Minibinder designs against a CheW-like domain-containing protein from Bacteria division WOR-3

Target sequence: MTYFLKFTIGKIKFATSIEEIKEITRPKEILQAKDLPPNFAGFFELRGEKIVLFDLPSFLGINSDESFEVIVSEIQKRPIGFKVNKVLGIVACSEIFPLPEIVRAKGYLKGIIKQNNELLQVISLSKLISGSRLNSLKKFINQS

Starting binder sequence: DEDEDDEEDEEEDRRGAKRILAIILASIKFAVKENPELKDIAKEYLKKIMESFGLPDFDFDFQ

Predicted starting complex, target first:
Amino acid sequence: MTYFLKFTIGKIKFATSIEEIKEITRPKEILQAKDLPPNFAGFFELRGEKIVLFDLPSFLGINSDESFEVIVSEIQKRPIGFKVNKVLGIVACSEIFPLPEIVRAKGYLKGIIKQNNELLQVISLSKLISGSRLNSLKKFINQS
Amino acid sequence: DEDEDDEEDEEEDRRGAKRILAIILASIKFAVKENPELKDIAKEYLKKIMESFGLPDFDFDFQ
């Protein structure tokens, strides 16, 4: 049985594998930082740890006008926060419609699933963070 | 690893948003082509996608 976290960005419903999720949080404040890579909107503290925030709506070019929640993923043993609009819960996947392998293997958009008579776009959070961006984040995180 | 520089990143950002929408539309088109019964819920999903990208609604051709 495959499980996904269902969430929204704008009016679009997305899903990501539950294996990519460390936790979900609502930070009280986002602190600004210089020299973050593109599409990182700052950082927040969680239990004394500094976590960088990736602005997923802005990266996707999707209008975002609501309050937000943060999906914390562990990517190469580092926590990274992904800004989304609303987390809707965990769903069991019953029908999967993947993109062709040649497209799926290269990107973070994997296809769609059908759940409760609606469609969800499947996205891999780990595929959003390139190795060069991860190296840039090492300098920021290590300087905490 | 990847040698994406600053100018390539800027061009990728402009083209990235357009490419992202194209891939999202392609995923729906492919699914409906293989599973025509999805057509009605796919049209509703497309309305939300177009709204979220700030674009006008249109008739999606599933051919």

All structures and effects described here were predicted by a model, and none was tested experimentally.

The first design swapped Y to K at position 45, in the binder's second helix. Predicted affinity fell sharply against the reference, the best design so far, which here was the starting binder. Y45 had lain against target I12, L119 and L120 and hydrogen-bonded to the backbone of K13 and Q121. Lysine bonded to the backbone of K13 and L119 but packed only against L119. A thin, charged chain was probably a poor substitute for a ring on this hydrophobic surface.

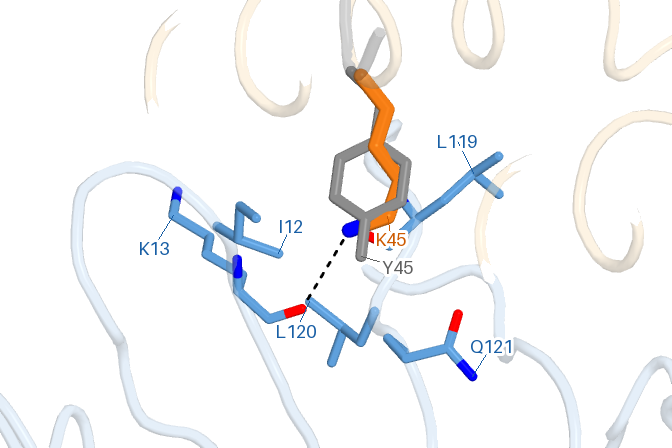
Y to K at position 45 near target I12, K13, L119, L120 and Q121, with the old side chain gray, the new one orange and target residues blue. In every panel, a dashed line is a polar contact in that particular model; the text counts only contacts that most of the models share.

Once S to V at position 52 was introduced in the second helix, the predicted interaction weakened greatly. Serine had touched target I12 and hydrogen-bonded to the backbone of K11, while its own backbone bonded to that of N63. Valine rested against K11, I12 and I62 but made neither bond. This spot beside the target's loops seemed to suit a small polar group better than added hydrophobic bulk.

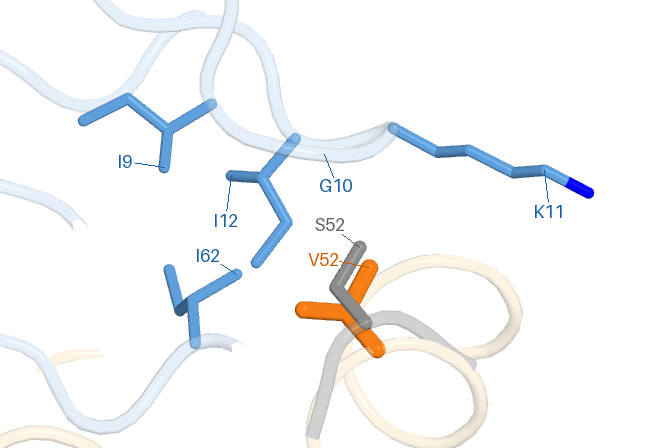
S to V at position 52, with target I9, G10, K11, I12 and I62.

With N to W at position 35, in the loop between the binder's helices, the modeled complex weakened. Both side chains lay against target F97. Elsewhere, binder L38 reached target K114 and binder S27 left target G111. These shifts did not clearly explain the loss, though the large, rigid indole may have been awkward to accommodate.

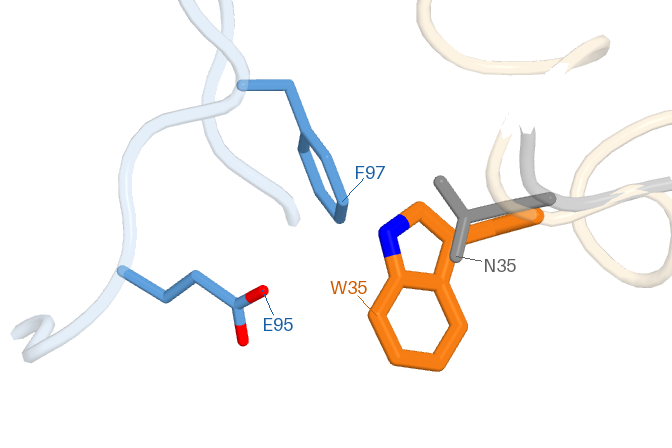
N to W at position 35, with target E95 and F97.

The next design combined I to L at position 28, in the first helix, with L to A at position 38 and I to V at position 41, in the second. The model suggested much looser binding, in a different pose. Binder I28 had grazed target I112, L38 had covered F97, and I41 had met K114, N117 and L119. Their replacements sat instead around target P100, I102 and V103. Trimming the side chains at 38 and 41 may have undermined the original fit, but no swap was tested alone.

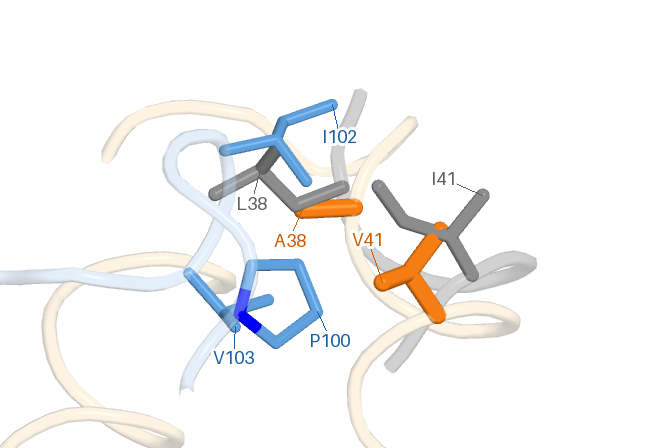
I to V at position 41 and L to A at position 38, shown on superimposed binders with target P100, I102 and V103.

In this binder, A to E at position 42 reduced predicted binding severely. The alanine, in the second helix, had only brushed target L119, and glutamate found no lasting partner. Nearby, binder Y45 lost its contact with target I12 and its bond to the K13 backbone. A longer, charged side chain beside a leucine probably disturbed the seating of that ring.

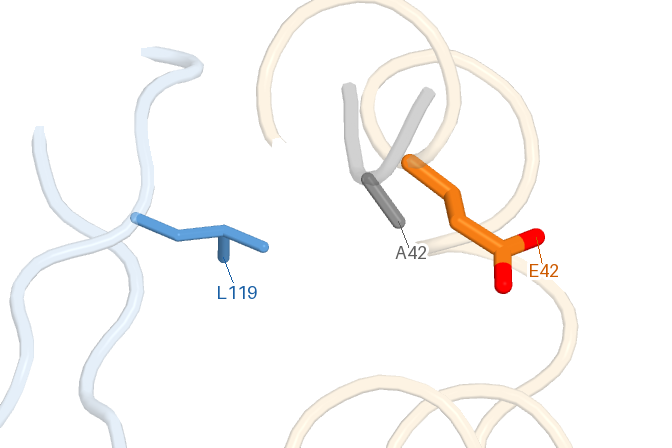
A to E at position 42, with target L119.

Following Y to F at position 45, predicted binding was essentially unaltered, and the reference kept its tyrosine. Phenylalanine gave up the hydrogen bonds but still covered target I12, L119 and L120, and also leaned on Q121. Taken with the lysine result, this suggested that the aromatic ring mattered more than the hydroxyl.

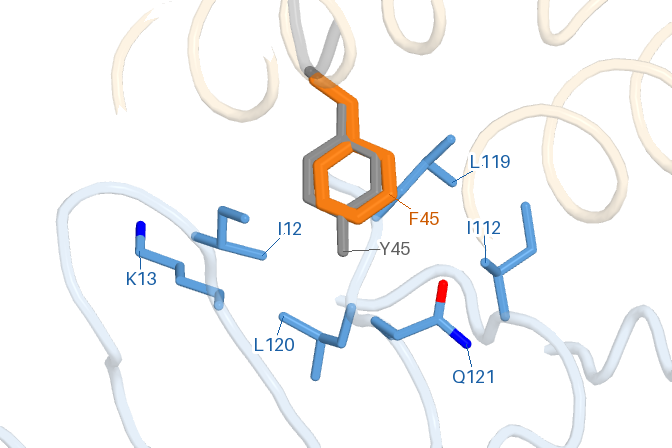
Y to F at position 45, with target I12, K13, I112, L119, L120 and Q121.

Predicted affinity after I to F at position 49, in the second helix, dropped far below that of the reference. Either residue touched target I12, but with phenylalanine, binder Y45 lost its bond to the target K13 backbone, and binder S27 and A31 came away from target G111 and I112. New contacts, including a salt bridge from binder D13 to target R133, did not compensate. The bulkier ring probably shifted the helices on the target.

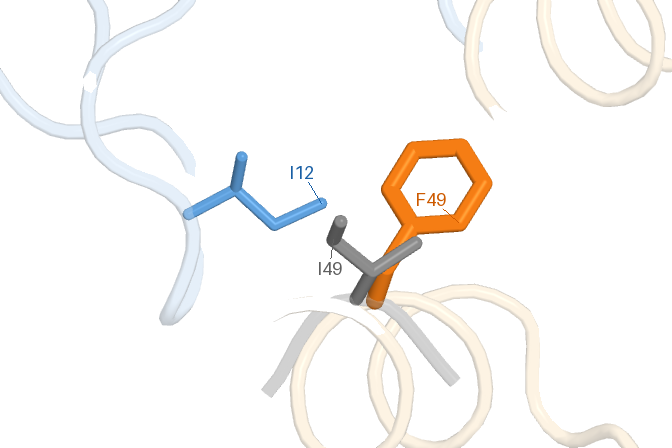
I to F at position 49, with target I12.

Once Y to L at position 45, K to E at position 48 and S to K at position 52 were introduced together, the predicted interaction weakened drastically. The model could not place the binder reliably, so new contacts could not be read. The old residues had formed the second helix's hold around target K11, I12 and L119. Losing both the ring and the serine was a plausible cause, although the individual effects were not separated.

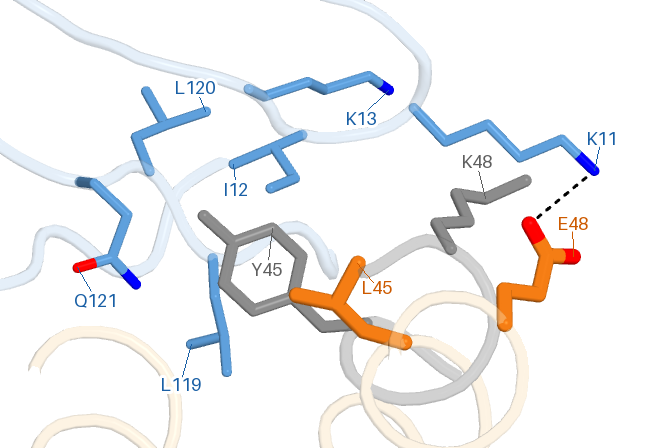
Y to L at position 45 and K to E at position 48, with target K11, I12, K13, L119, L120 and Q121.

Owing to N to M at position 35, the modeled complex strengthened, and this design became the reference. Methionine lay against target F97, as asparagine had. Binder E34 now joined it there, binder L38 reached target K114, and binder S27 gained contact with target I112 while losing its hydrogen bond to Q121. A flexible hydrophobic chain could probably mold itself to the F97 ring better than either the short amide or the stiff tryptophan.

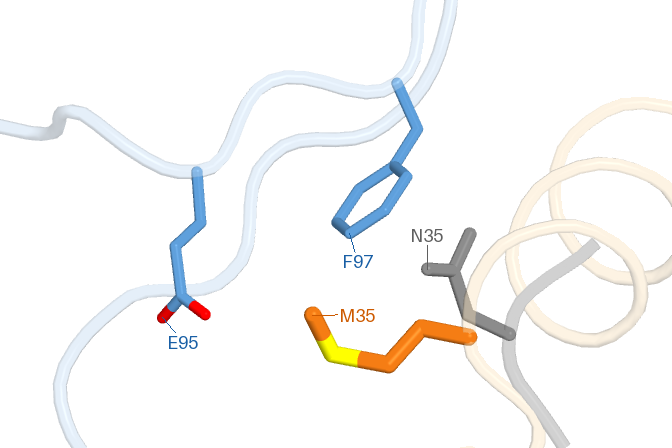
N to M at position 35, with target E95 and F97.

The next design made three swaps in the first helix: G to R at position 16, I to M at position 24 and F to Y at position 30. The model suggested tighter binding, and all three were carried into the new reference. Where glycine had made no stable contact, R16 rested on target F59 and hydrogen-bonded to its backbone. M24 kept the isoleucine's contact with target Q121 and extended to the hydrophobic F14 and L109. Y30 stayed on target P100, like the phenylalanine. The longer reach at 16 and 24 offered a likely explanation, but the gain could be assigned only to the set.

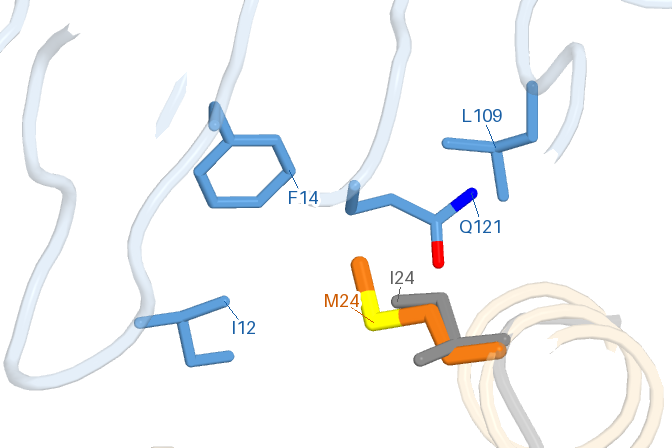
I to M at position 24, with target I12, F14, L109 and Q121.

Combining I to L at position 23, M to P at position 24 and Y to H at position 45 greatly reduced predicted binding and left no dependable pose. Binder I23 and M24 had shared target L109, while Y45 had covered I12, L119 and L120. Proline tends to break a helix, and histidine is smaller and more polar than tyrosine, so both helices may have lost their footing.

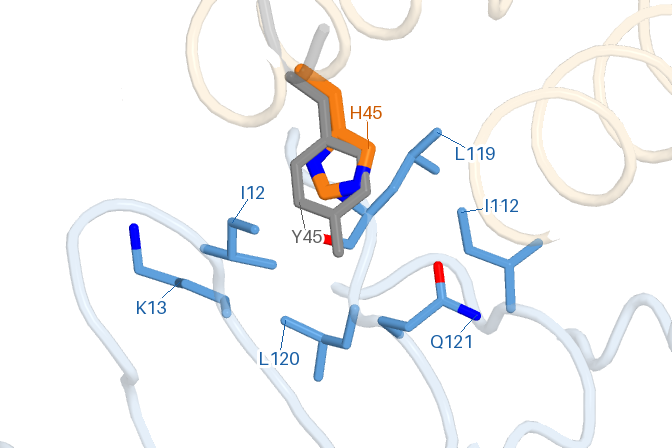
Y to H at position 45, with target I12, K13, I112, L119, L120 and Q121.

Following Y to L at position 30, predicted binding was about the same, and the reference retained Y30. Leucine sat on target P100 as tyrosine had. Binder Y45 picked up packing with target Q121, while binder S27 left target I112. Covering the proline apparently did not require an aromatic ring.

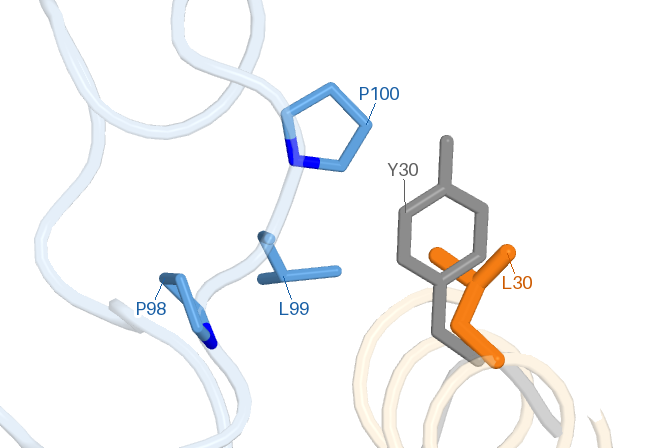
Y to L at position 30, with target P98, L99 and P100.

Predicted affinity after K to A at position 48, in the second helix, was maintained, and the reference stayed as it was. Alanine still touched target K11. The lysine's long chain and positive charge therefore seemed to offer little net benefit beside another lysine.

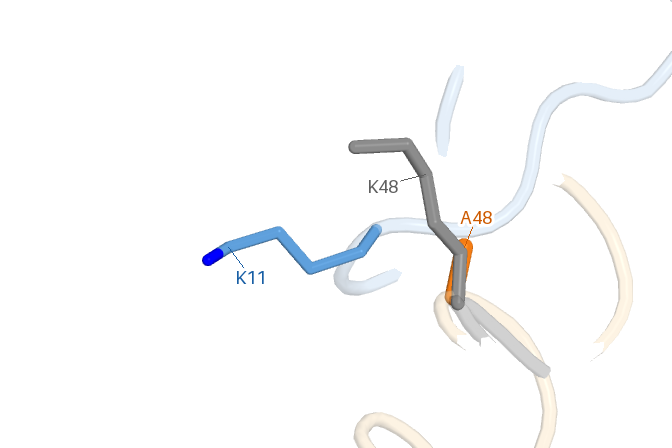
K to A at position 48, with target K11.

Once I to V at position 28, M to H at position 35 and L to F at position 38 were introduced, the predicted interaction persisted with little change, and none was adopted. V28 only skimmed target I112 and L119. H35 kept target F97 but lacked the methionine's contact with E95, and F38 kept F97 and K114 but lacked the leucine's contact with L119. The patch around F97 appeared to accept these rings together, though opposing effects could have canceled.

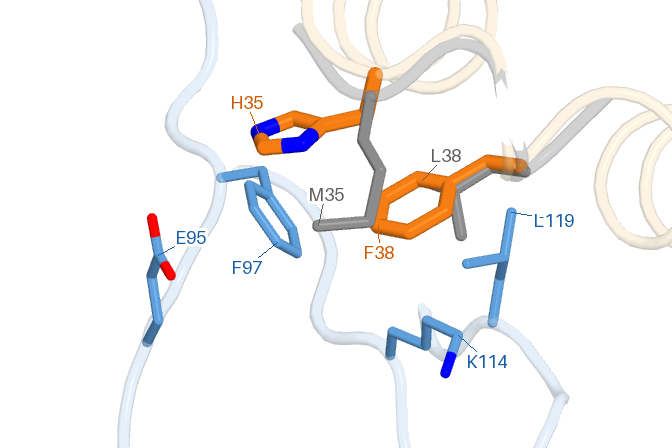
L to F at position 38 and M to H at position 35, with target E95, F97, K114 and L119.

With K to N at position 48, the modeled complex held about as well as before, and K48 remained in the reference. Asparagine lay against target K11, as lysine and alanine had, again suggesting that this contact depended little on side-chain length or charge.

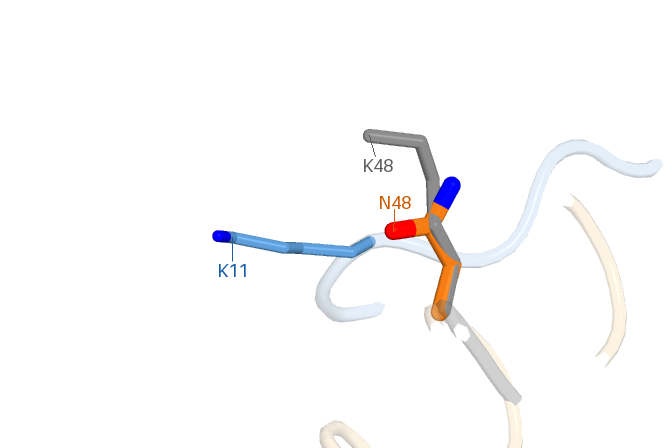
K to N at position 48, with target K11.

For K to M at position 18, in the first helix, the model suggested no real change in binding, and the swap was not kept. Neither residue stayed in contact with the target, which probably explained why removing the charge mattered so little. Binder Y30 gained a contact with target L99 without evident benefit.

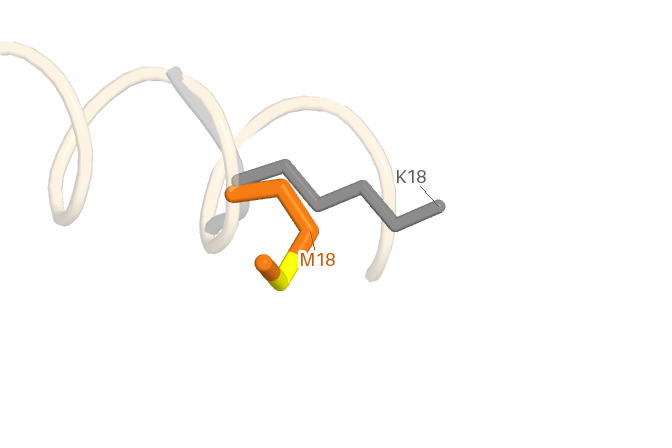
K to M at position 18, with no target residue near enough to draw.

Together, R to E at position 16, A to M at position 42 and Y to N at position 45 cut predicted binding sharply, and the binder's placement became uncertain. The swaps removed the arginine that had bonded to the target F59 backbone, added bulk beside target L119, and replaced the ring over target I12 and L120 with a small amide. Any of these might have contributed.

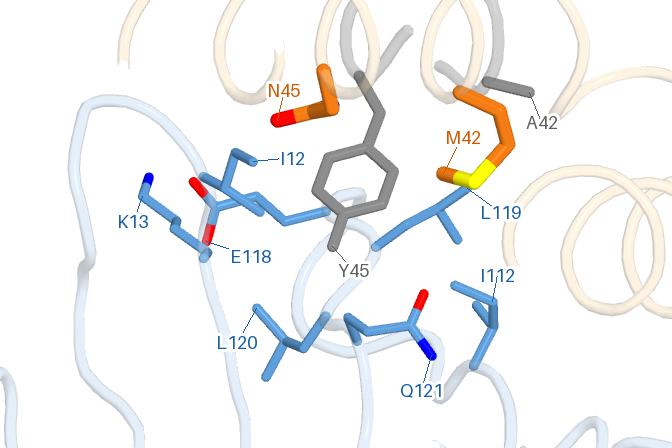
Y to N at position 45 and A to M at position 42, overlaid on the reference pose with target I12, K13, I112, E118, L119, L120 and Q121.

Following Y to F at position 30, M to W at position 35 and I to F at position 49, predicted binding was greatly reduced. Each new residue kept its target partners: P100 for F30, E95 and F97 for W35, and I12 for F49. However, binder S27 left target I112, binder E34 left target F97, and binder Y45 lost its bond to the target K13 backbone. W35 and F49 had each been unfavorable alone in the starting binder, making them the likelier causes.

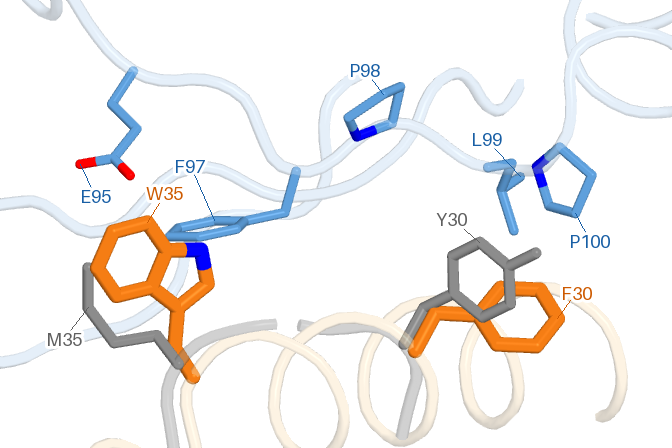
M to W at position 35 and Y to F at position 30, with target E95, F97, P98, L99 and P100.

Predicted affinity after A to G at position 42 stayed level with the reference, which kept its alanine. Glycine likewise made only glancing contact with target L119, while binder I28 and Y45 settled against target I112. Set beside the glutamate result, this suggested that the position mainly needed to stay small and uncharged.

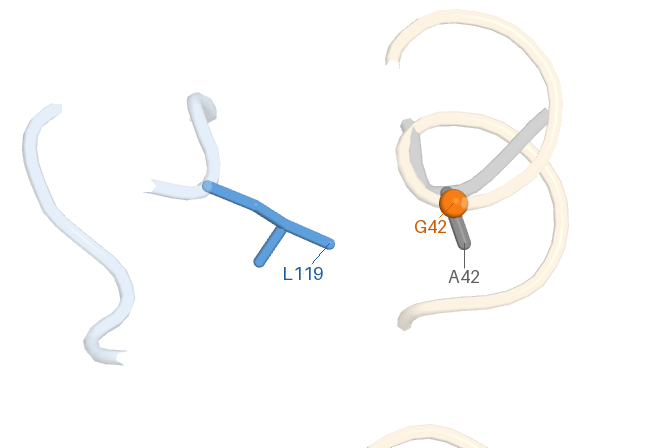
A to G at position 42, with target L119.

The best design overall carried N to M at position 35, G to R at position 16, I to M at position 24 and F to Y at position 30. Its predicted binding was far better than that of the starting binder, and its interface was modeled with confidence.

Final binder sequence: DEDEDDEEDEEEDRRRAKRILAIMLASIKYAVKEMPELKDIAKEYLKKIMESFGLPDFDFDFQ

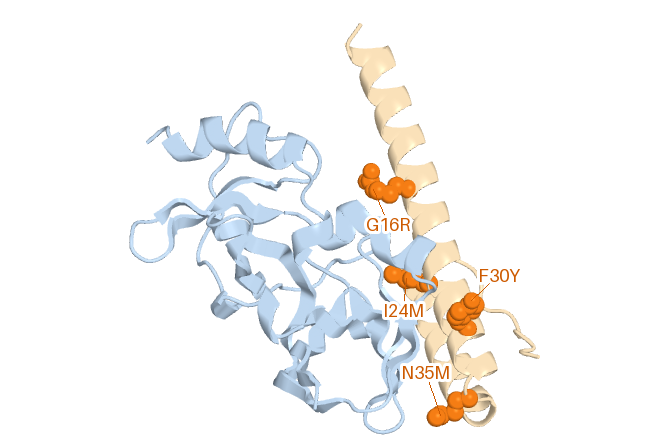
The whole final complex, with the target pale blue, the binder pale orange and side chains that differ from the start shown as orange spheres.

Overall, the predictions favored close hydrophobic packing on the target's strands, with hydrogen bonds to its backbone alongside. The second helix did best with tyrosine or phenylalanine at binder position 45, over target I12, L119 and L120, isoleucine at 49 against I12, and serine at 52 bonding to the K11 backbone. Position 42 called for a small residue, and 48 accepted lysine, alanine or asparagine.

Around target F97, the predictions favored flexible methionine at binder position 35, with a sizable hydrophobic residue retained at 38. In the first helix, they favored R16 on target F59, M24 across F14, L109 and Q121, and Y30 on P100 as a group, although leucine served about as well at 30. The single swaps they argued against were lysine at 45, glutamate at 42, valine at 52, phenylalanine at 49 and tryptophan at 35. Combinations that shrank both 38 and 41, or put proline at 24, also fared poorly in the model.